Scientist: A histidine on one of the target's loops catches my eye, since its ring can both pack and hydrogen-bond. The target is a glutathione S-transferase from Nocardioidaceae, possibly just one domain, and the binder is a nanobody.

Target sequence: MGEDQRVRIFHIATLADWTDAQASGAYTTSTRGVTLEEEGYLHASRADQWEGVRAAFYADVTEPLVLLEIETDLLDVPVVEERPAPDVTETFPHVYGALDPAAVVTVTPL

Starting nanobody: EVQLVESGGGLVQAGGSLRLSCVASGIRAGSLNVAWYRQPPGNERDWVATIYLPREYYADSVKGRFTVSRDNAKNTLYLQMNSLEPEDTATYYCWDKRRDIWGQGTLVTVSS

The predicted pose of the binder on its target:
Amino acid sequence: MGEDQRVRIFHIATLADWTDAQASGAYTTSTRGVTLEEEGYLHASRADQWEGVRAAFYADVTEPLVLLEIETDLLDVPVVEERPAPDVTETFPHVYGALDPAAVVTVTPL
Amino acid sequence: EVQLVESGGGLVQAGGSLRLSCVASGIRAGSLNVAWYRQPPGNERDWVATIYLPREYYADSVKGRFTVSRDNAKNTLYLQMNSLEPEDTATYYCWDKRRDIWGQGTLVTVSS
């Protein structure tokens, strides 16, 4: 097998937003309090990044959170690894469109 | 229409401090890709700092001296500049990467 094309990325969601997305068929929250329309993409994380995002960005959130594990092969929108700033080597995955709940393969309560 | 307006620039002695503001309008919530750049006289724009929550990133030349922050309720990005040096003299801009929009800039002059 050549390069492994099955890539997992992660997204922290409120349980409420995740529940709404399952009913509507589309998840559109980019990050805490910012929509896909406002940001232009959904923020996501690699496996080694999401704990830091939770600690820094979601530490004061009291409502239930879930970790969405997303199989990128199941997405019908581009996933692009982008640098947050010039001269920075770390990249973060950005999902350029609404997340189809069917692409979420694991939901872990946080 | 999205607009960015920088303010807070001025003349300051070396070793001094300034805080710059970048106020956004036409944007509802904070954007993770709004950044500070600067253009020294006669030179190209250079990246200074970016907030990409939960991270803050800084150019090496300003690390430890400048701090970027955000007030999402006001759609305002701040740049706190400490220990200013004459080499920090530039017009400072904020940039909305998503829309490729620049503000008009605010001039900072650091004198010896």

Colleague: That is H43, numbering sequentially along each chain rather than by an antibody scheme. Every structure and binding outcome here is computed, not measured. At the start, the binder's CDR2 loop lies across target H43, P84, F92 and H94, while CDR1 and CDR3 approach the acidic stretch around target E39.

Scientist: What does the first trial, G30→R/Y52→W, do?

Colleague: Predicted binding is reduced. Binder G30, in CDR1, only grazes target V34, but Y52, in CDR2, hydrogen-bonds to target H43 and H94 and packs against both, plus P84 and F92. Tryptophan is bulkier and lacks the hydroxyl, so it may fit poorly. The variant has no reliable pose, though, and either mutation could be responsible.

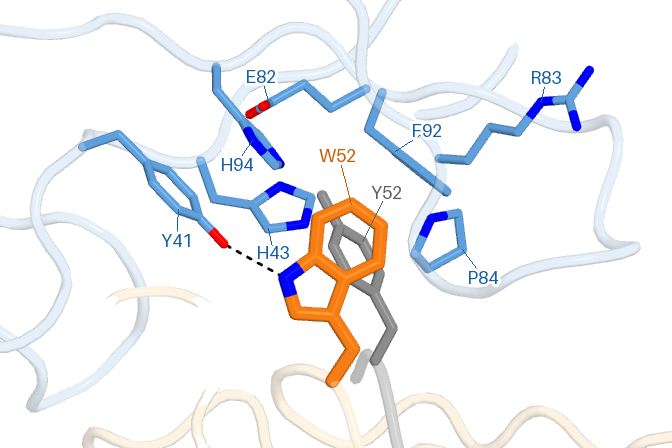
Y52→W, with the old side chain in gray, the new one in orange and target residues including H43, P84, F92 and H94 in blue. In every panel, a dashed line is a polar contact in that particular model; the discussion ignores those that don't recur across predictions.

Scientist: And R28→G/Y52→K?

Colleague: The calculation disfavors it. Binder R28, in CDR1, has only a glancing contact with target E38 to lose. Lysine at 52 trades a flat ring for a flexible, charged chain, which seems the likelier problem, although no clear pose emerges.

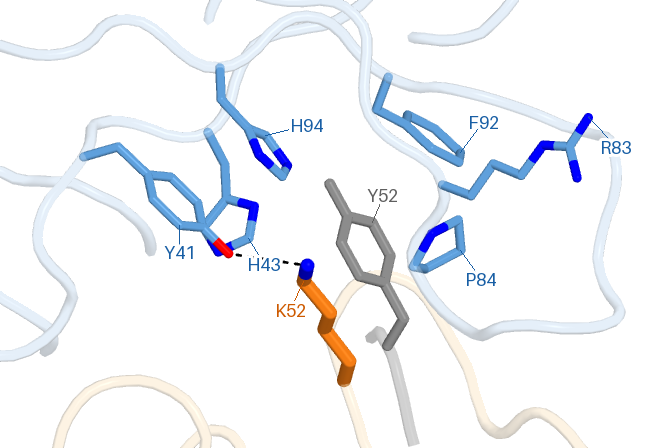
Y52→K beside target H43, P84, F92 and H94.

Scientist: What about Y57→W alone, also in CDR2?

Colleague: It is expected to be a weaker binder. The tyrosine rests on target P84, A85 and V88 and hydrogen-bonds to E90. With tryptophan the docking becomes uncertain, so an aromatic ring alone is evidently not enough; its size or the hydroxyl may matter.

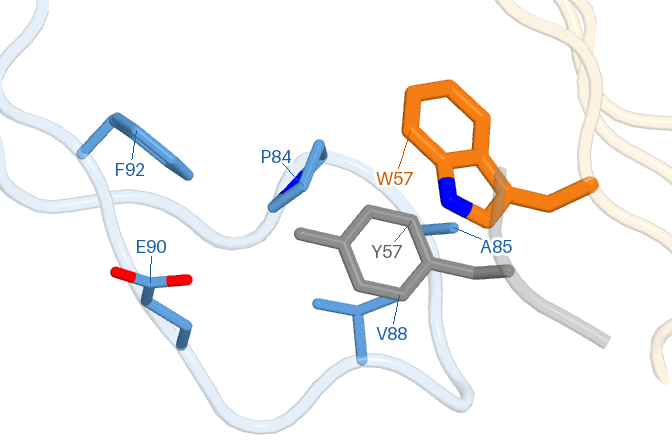
Y57→W near target P84, A85, V88 and E90.

Scientist: How does T50→Y/L53→F fare?

Colleague: It is predicted to bind more weakly. In CDR2, T50 touches target A85 and L53 touches target F57. Two larger side chains might crowd those contacts, but the model cannot place this variant with confidence.

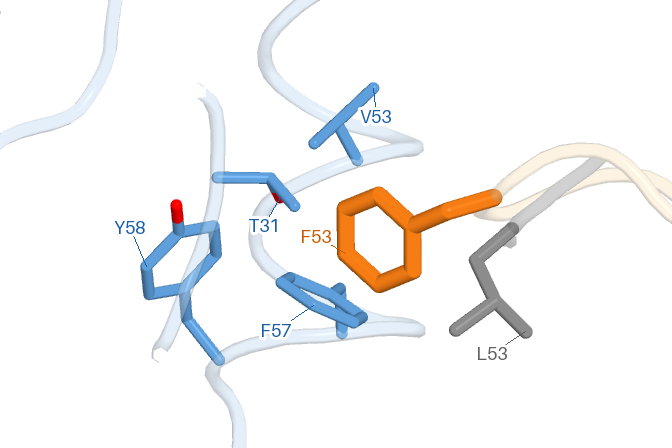
L53→F, overlaid on the earlier design's pose, near target T31, V53, F57 and Y58.

Scientist: Then G30→E/T50→R?

Colleague: Predicted binding is reduced, so the starting design remains the current lead. Arginine brings length and charge to a small contact with target A85, while glutamate limits the backbone freedom glycine allows. Without a settled pose, neither can be singled out.

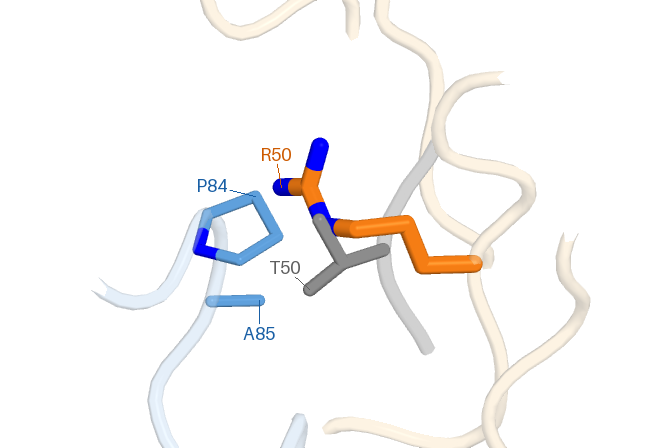
T50→R next to target P84 and A85.

Scientist: What happens with L32→E/R55→L?

Colleague: This pair is favored by the calculation and becomes the current lead. In CDR1, L32 packs on target H43 and makes a backbone hydrogen bond to E39. The glutamate keeps the H43 contact and both packs against and hydrogen-bonds to target Y41, despite the nearby negative charge of E39. In CDR2, position 55 exchanges a salt bridge with target E90 for packing on F92. Binder N33 also moves its hydrogen bond from target Y41 to the E39 backbone. The new contacts plausibly outweigh the lost salt bridge, but the credit cannot be divided.

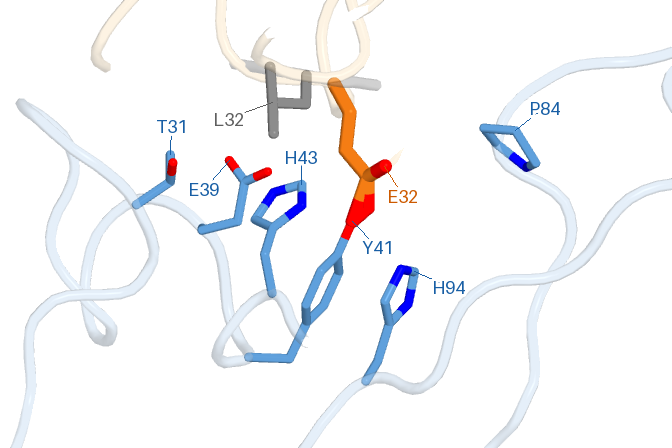
L32→E among target E39, Y41 and H43.

Scientist: Building on that, what does N33→K do in CDR1?

Colleague: It is expected to bind more weakly. The asparagine's hydrogen bond to the target E39 backbone disappears, and lysine finds no lasting partner. Binder R98 also loses its bond to the target E37 backbone. A positive charge near an acidic patch apparently cannot replace a well-placed short polar group.

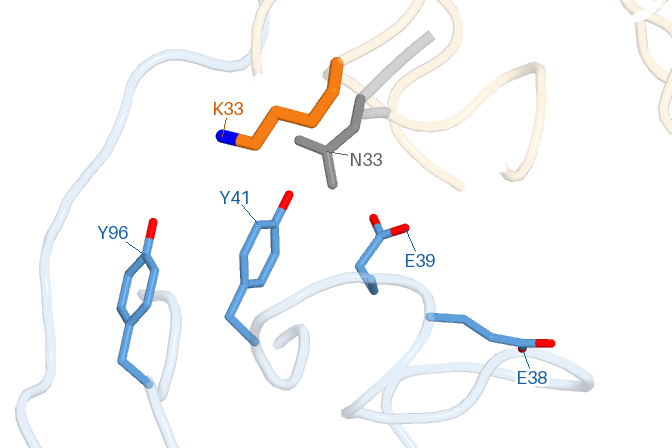
N33→K near target E38, E39 and Y41.

Scientist: And E32→R/T50→M?

Colleague: Predicted binding is sharply reduced, and no dependable pose remains. Arginine might seem a better neighbor for target E39, but it replaces a glutamate fitted against target Y41 and H43. Methionine also enlarges the side chain facing target A85, so charge reversal is not tested alone.

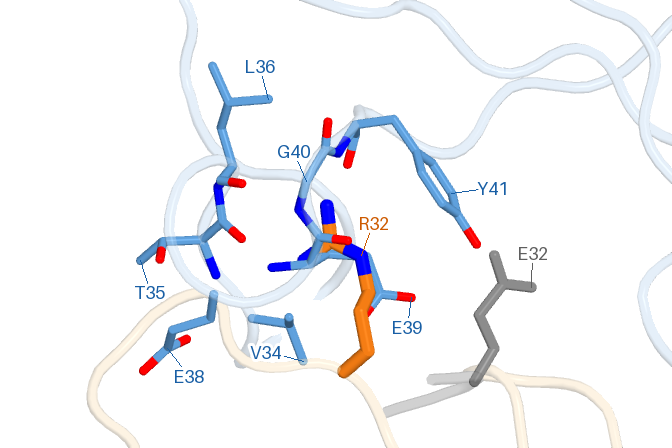
E32→R, overlaid on the earlier design's pose, near target E38, E39, G40 and Y41.

Scientist: How about T50→V/R98→P?

Colleague: The calculation disfavors that trial. Valine keeps threonine's shape but drops its hydroxyl. In CDR3, R98 hydrogen-bonds to the target E37 backbone and packs on G40; proline cannot donate that bond and may distort the loop. The pose is too uncertain to check.

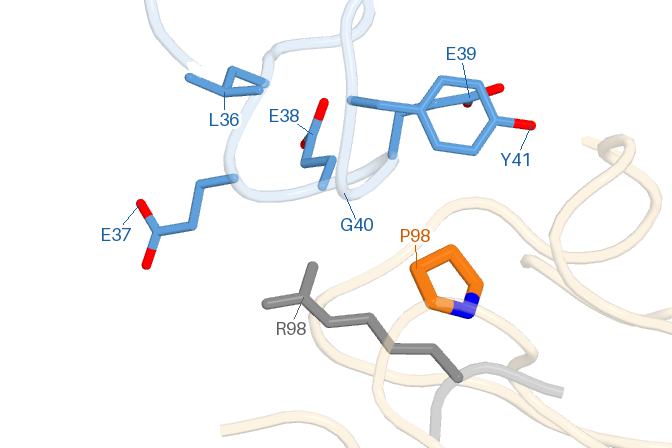
R98→P beside target E37, E38, E39 and G40.

Scientist: What comes of Y52→R/Y57→M?

Colleague: A much weaker binder is expected, with no convincing placement. This removes both rings around target P84, along with the hydrogen bond from binder Y52 to target H94. Flexible chains probably cover that surface less well.

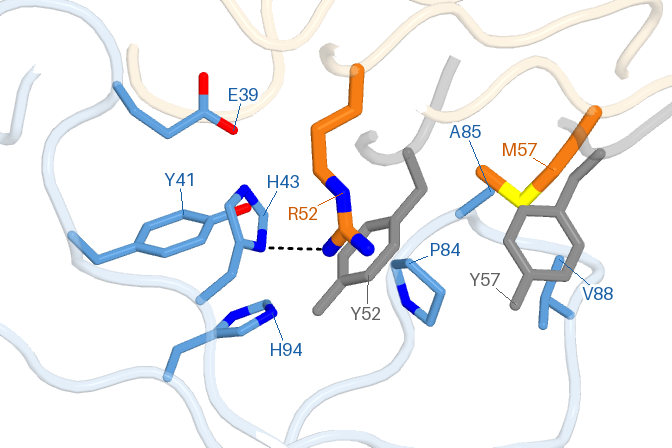
Y52→R/Y57→M near target H43, P84, A85, V88 and H94.

Scientist: And S31→H/Y52→S?

Colleague: Predicted binding is reduced, and the docking is unresolved. Binder S31, in CDR1, hydrogen-bonds to target E39, which a bulkier histidine might disturb. Serine at 52 retains a hydroxyl, but presumably lacks the reach for target H94 and the surface to cover H43, P84 and F92.

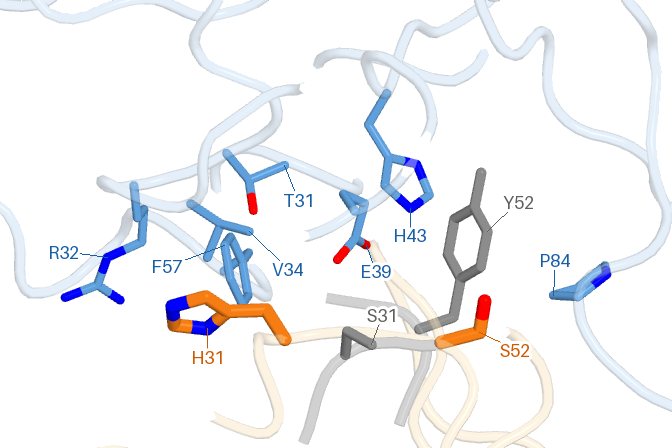
S31→H/Y52→S near target E39, H43, F57 and P84.

Scientist: What does A29→R/L53→G give?

Colleague: It is predicted to bind more tightly and is carried forward. A29, in CDR1, has no stable contact, whereas arginine hydrogen-bonds to the backbone of target R32 and G33 and packs on V34. Glycine at 53 gives up leucine's contact with target T31, which binder E32 now touches. Binder R98 gains a bond to the target E39 backbone as N33 loses one. The arginine's reach is a plausible source of the gain, though it is not isolated.

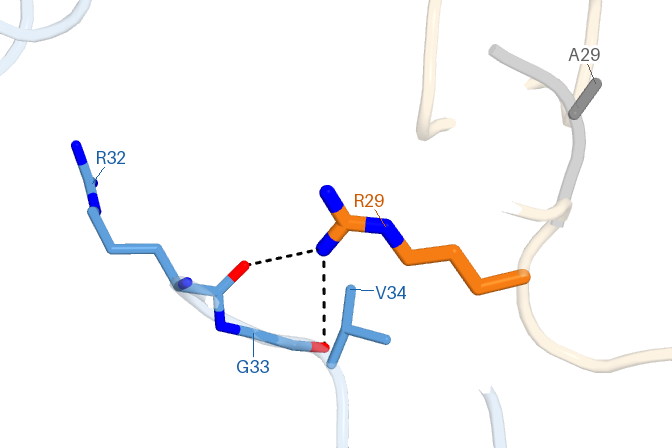
A29→R beside target R32, G33 and V34, with the old binder overlaid on the new pose.

Scientist: Next, S31→D/Y52→E?

Colleague: This one is disfavored by the calculation. Binder S31 only brushes target E39 by now, but Y52 has its full set of contacts with target H43, P84, F92 and H94. Both new acids instead lie against target F57, as does binder L55, and binder E32 loses target T31, V34 and E39. That suggests the interface shifts once the tyrosine's contacts go.

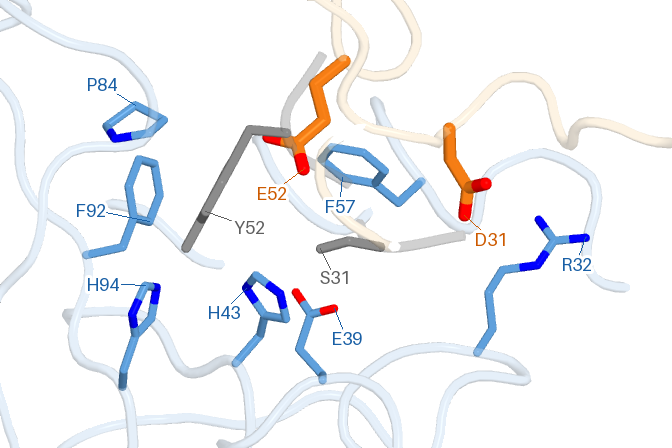
S31→D/Y52→E among target E39, H43, F57, F92 and H94.

Scientist: What about Y52→F/L55→W?

Colleague: Predicted binding is greatly reduced. Phenylalanine keeps the ring but lacks the hydroxyl for hydrogen bonding to target H43 and H94. Tryptophan may also be too large where leucine meets target F92. With two mutations and no trustworthy pose, the hydroxyl's importance remains an inference.

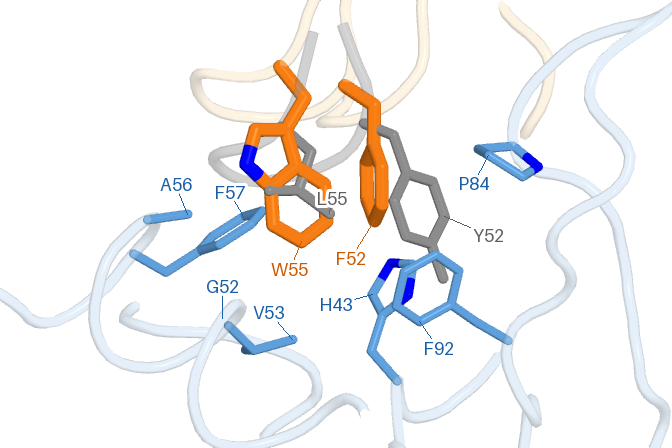
Y52→F/L55→W near target H43, A56, F57 and F92.

Scientist: And Y52→S/Y57→T?

Colleague: It is predicted to bind far more weakly, and its position on the target is unclear. Both residues keep a hydroxyl, but such short side chains are unlikely to reach the target histidines and E90, or to replace the rings' packing around P84.

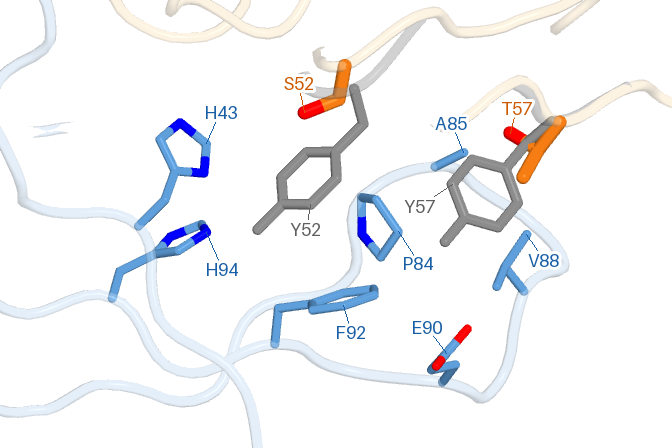
Y52→S/Y57→T, overlaid on the earlier design's pose, near target H43, P84, E90 and H94.

Scientist: What does R98→V do by itself?

Colleague: Predicted binding is improved, making this the current lead. Arginine packs on target E39 and hydrogen-bonds to its backbone. Valine loses the bond, keeps the packing and adds target Y41. Even beside acidic residues, a compact nonpolar side chain seems to suit this spot, perhaps without the backbone restriction proline imposes.

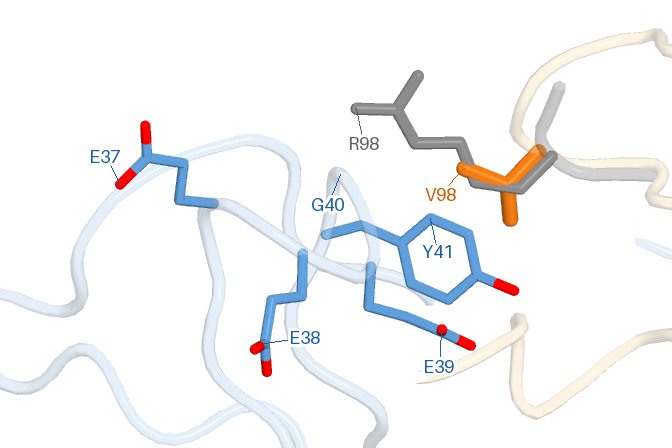
R98→V beside target E39, G40 and Y41.

Scientist: How does G53→L/P54→G turn out?

Colleague: It is expected to be a much stronger binder and takes over as the current lead. G53 hardly reaches target F57, while the restored leucine packs on target T31, H43, V53 and F57. Glycine at 54 loses most of proline's contact with target A56 and F57. Binder E32 gains a hydrogen bond to target H43 and packing on F57, though it comes close to E39 again. Binder R28 loses its links to target G33 and E38, and R29 leaves V34. Leucine makes fewer contacts in the earlier designs with proline next door, so glycine may let the loop seat it better.

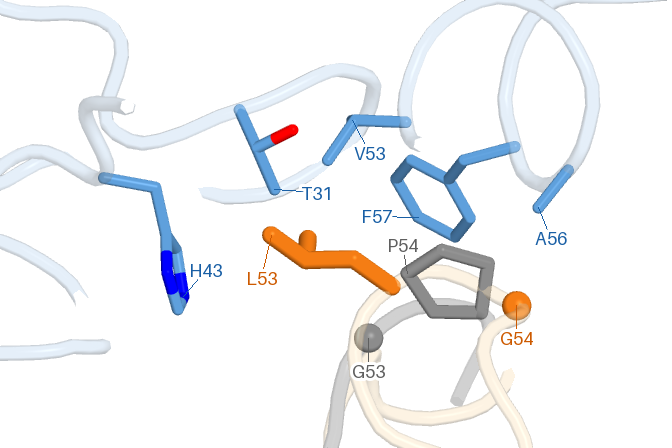
G53→L/P54→G against target T31, H43, V53, A56 and F57.

Scientist: And Y52→M/L53→T?

Colleague: The calculation strongly disfavors it and yields no firm pose. Methionine cannot reproduce tyrosine's hydrogen bonds to target H43 and H94, and threonine is shorter and more polar than the leucine against target V53 and F57. Both sides of the packing around H43 probably suffer.

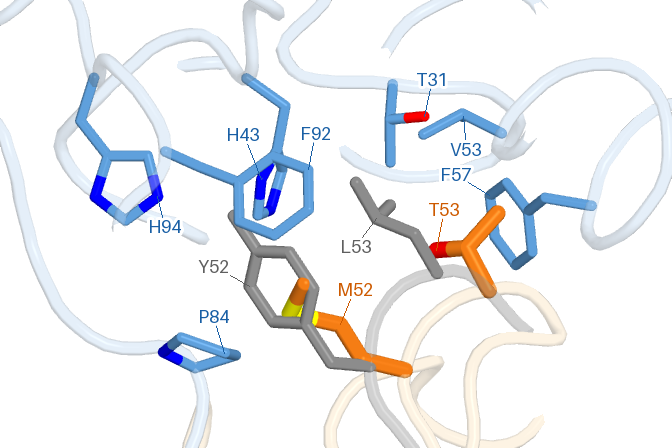
Y52→M/L53→T, overlaid on the earlier design's pose, near target H43, V53, F57 and H94.

Scientist: What about K97→A/R99→H in CDR3?

Colleague: Predicted binding is reduced. Neither position holds a steady contact before or after, so the contacts do not explain it.

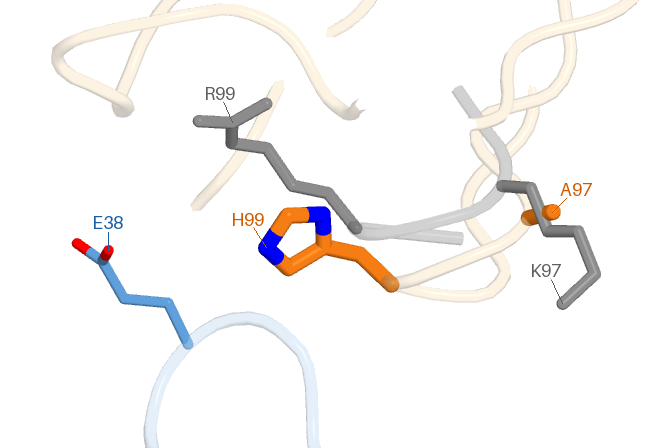
K97→A/R99→H with target E38.

Scientist: Which design is best overall?

Colleague: The one produced by G53→L/P54→G. Relative to the start it carries A29→R/L32→E/P54→G/R55→L/R98→V, with leucine back at 53. It is predicted to bind far more tightly, and its modelled interface is confident.

Final nanobody: EVQLVESGGGLVQAGGSLRLSCVASGIRRGSENVAWYRQPPGNERDWVATIYLGLEYYADSVKGRFTVSRDNAKNTLYLQMNSLEPEDTATYYCWDKVRDIWGQGTLVTVSS

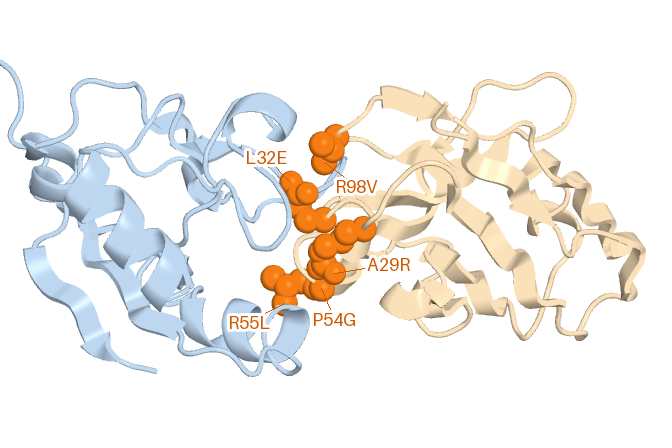
The final complex, with the target in pale blue, the binder in pale orange and side chains that differ from the start as orange spheres.

Scientist: So what does this target want from a binder?

Colleague: The predictions favor an interface carried mainly by CDR2. Tyrosine at binder 52 hydrogen-bonds to target H43 and H94 while packing on P84 and F92, and tyrosine at 57 covers target P84 and V88 and bonds to E90. Leucine at binder 53, with glycine beside it, fits against target T31, H43, V53 and F57, and leucine at 55 meets target A56 and F92. Binder T50 and framework W47 support this around target A85, while binder E32 adds a hydrogen bond to H43. Valine is favored over arginine at binder 98. Binder R29 is less certain, since it ends up near the like charge of target R32.

The predictions argue against replacing either tyrosine, enlarging binder T50 or putting lysine at 33, although the evidence at 50 and 52 comes entirely from paired mutations. They also caution against adding positive charge just because the target has an acidic patch; close packing and well-placed hydrogen bonds appear to count for more.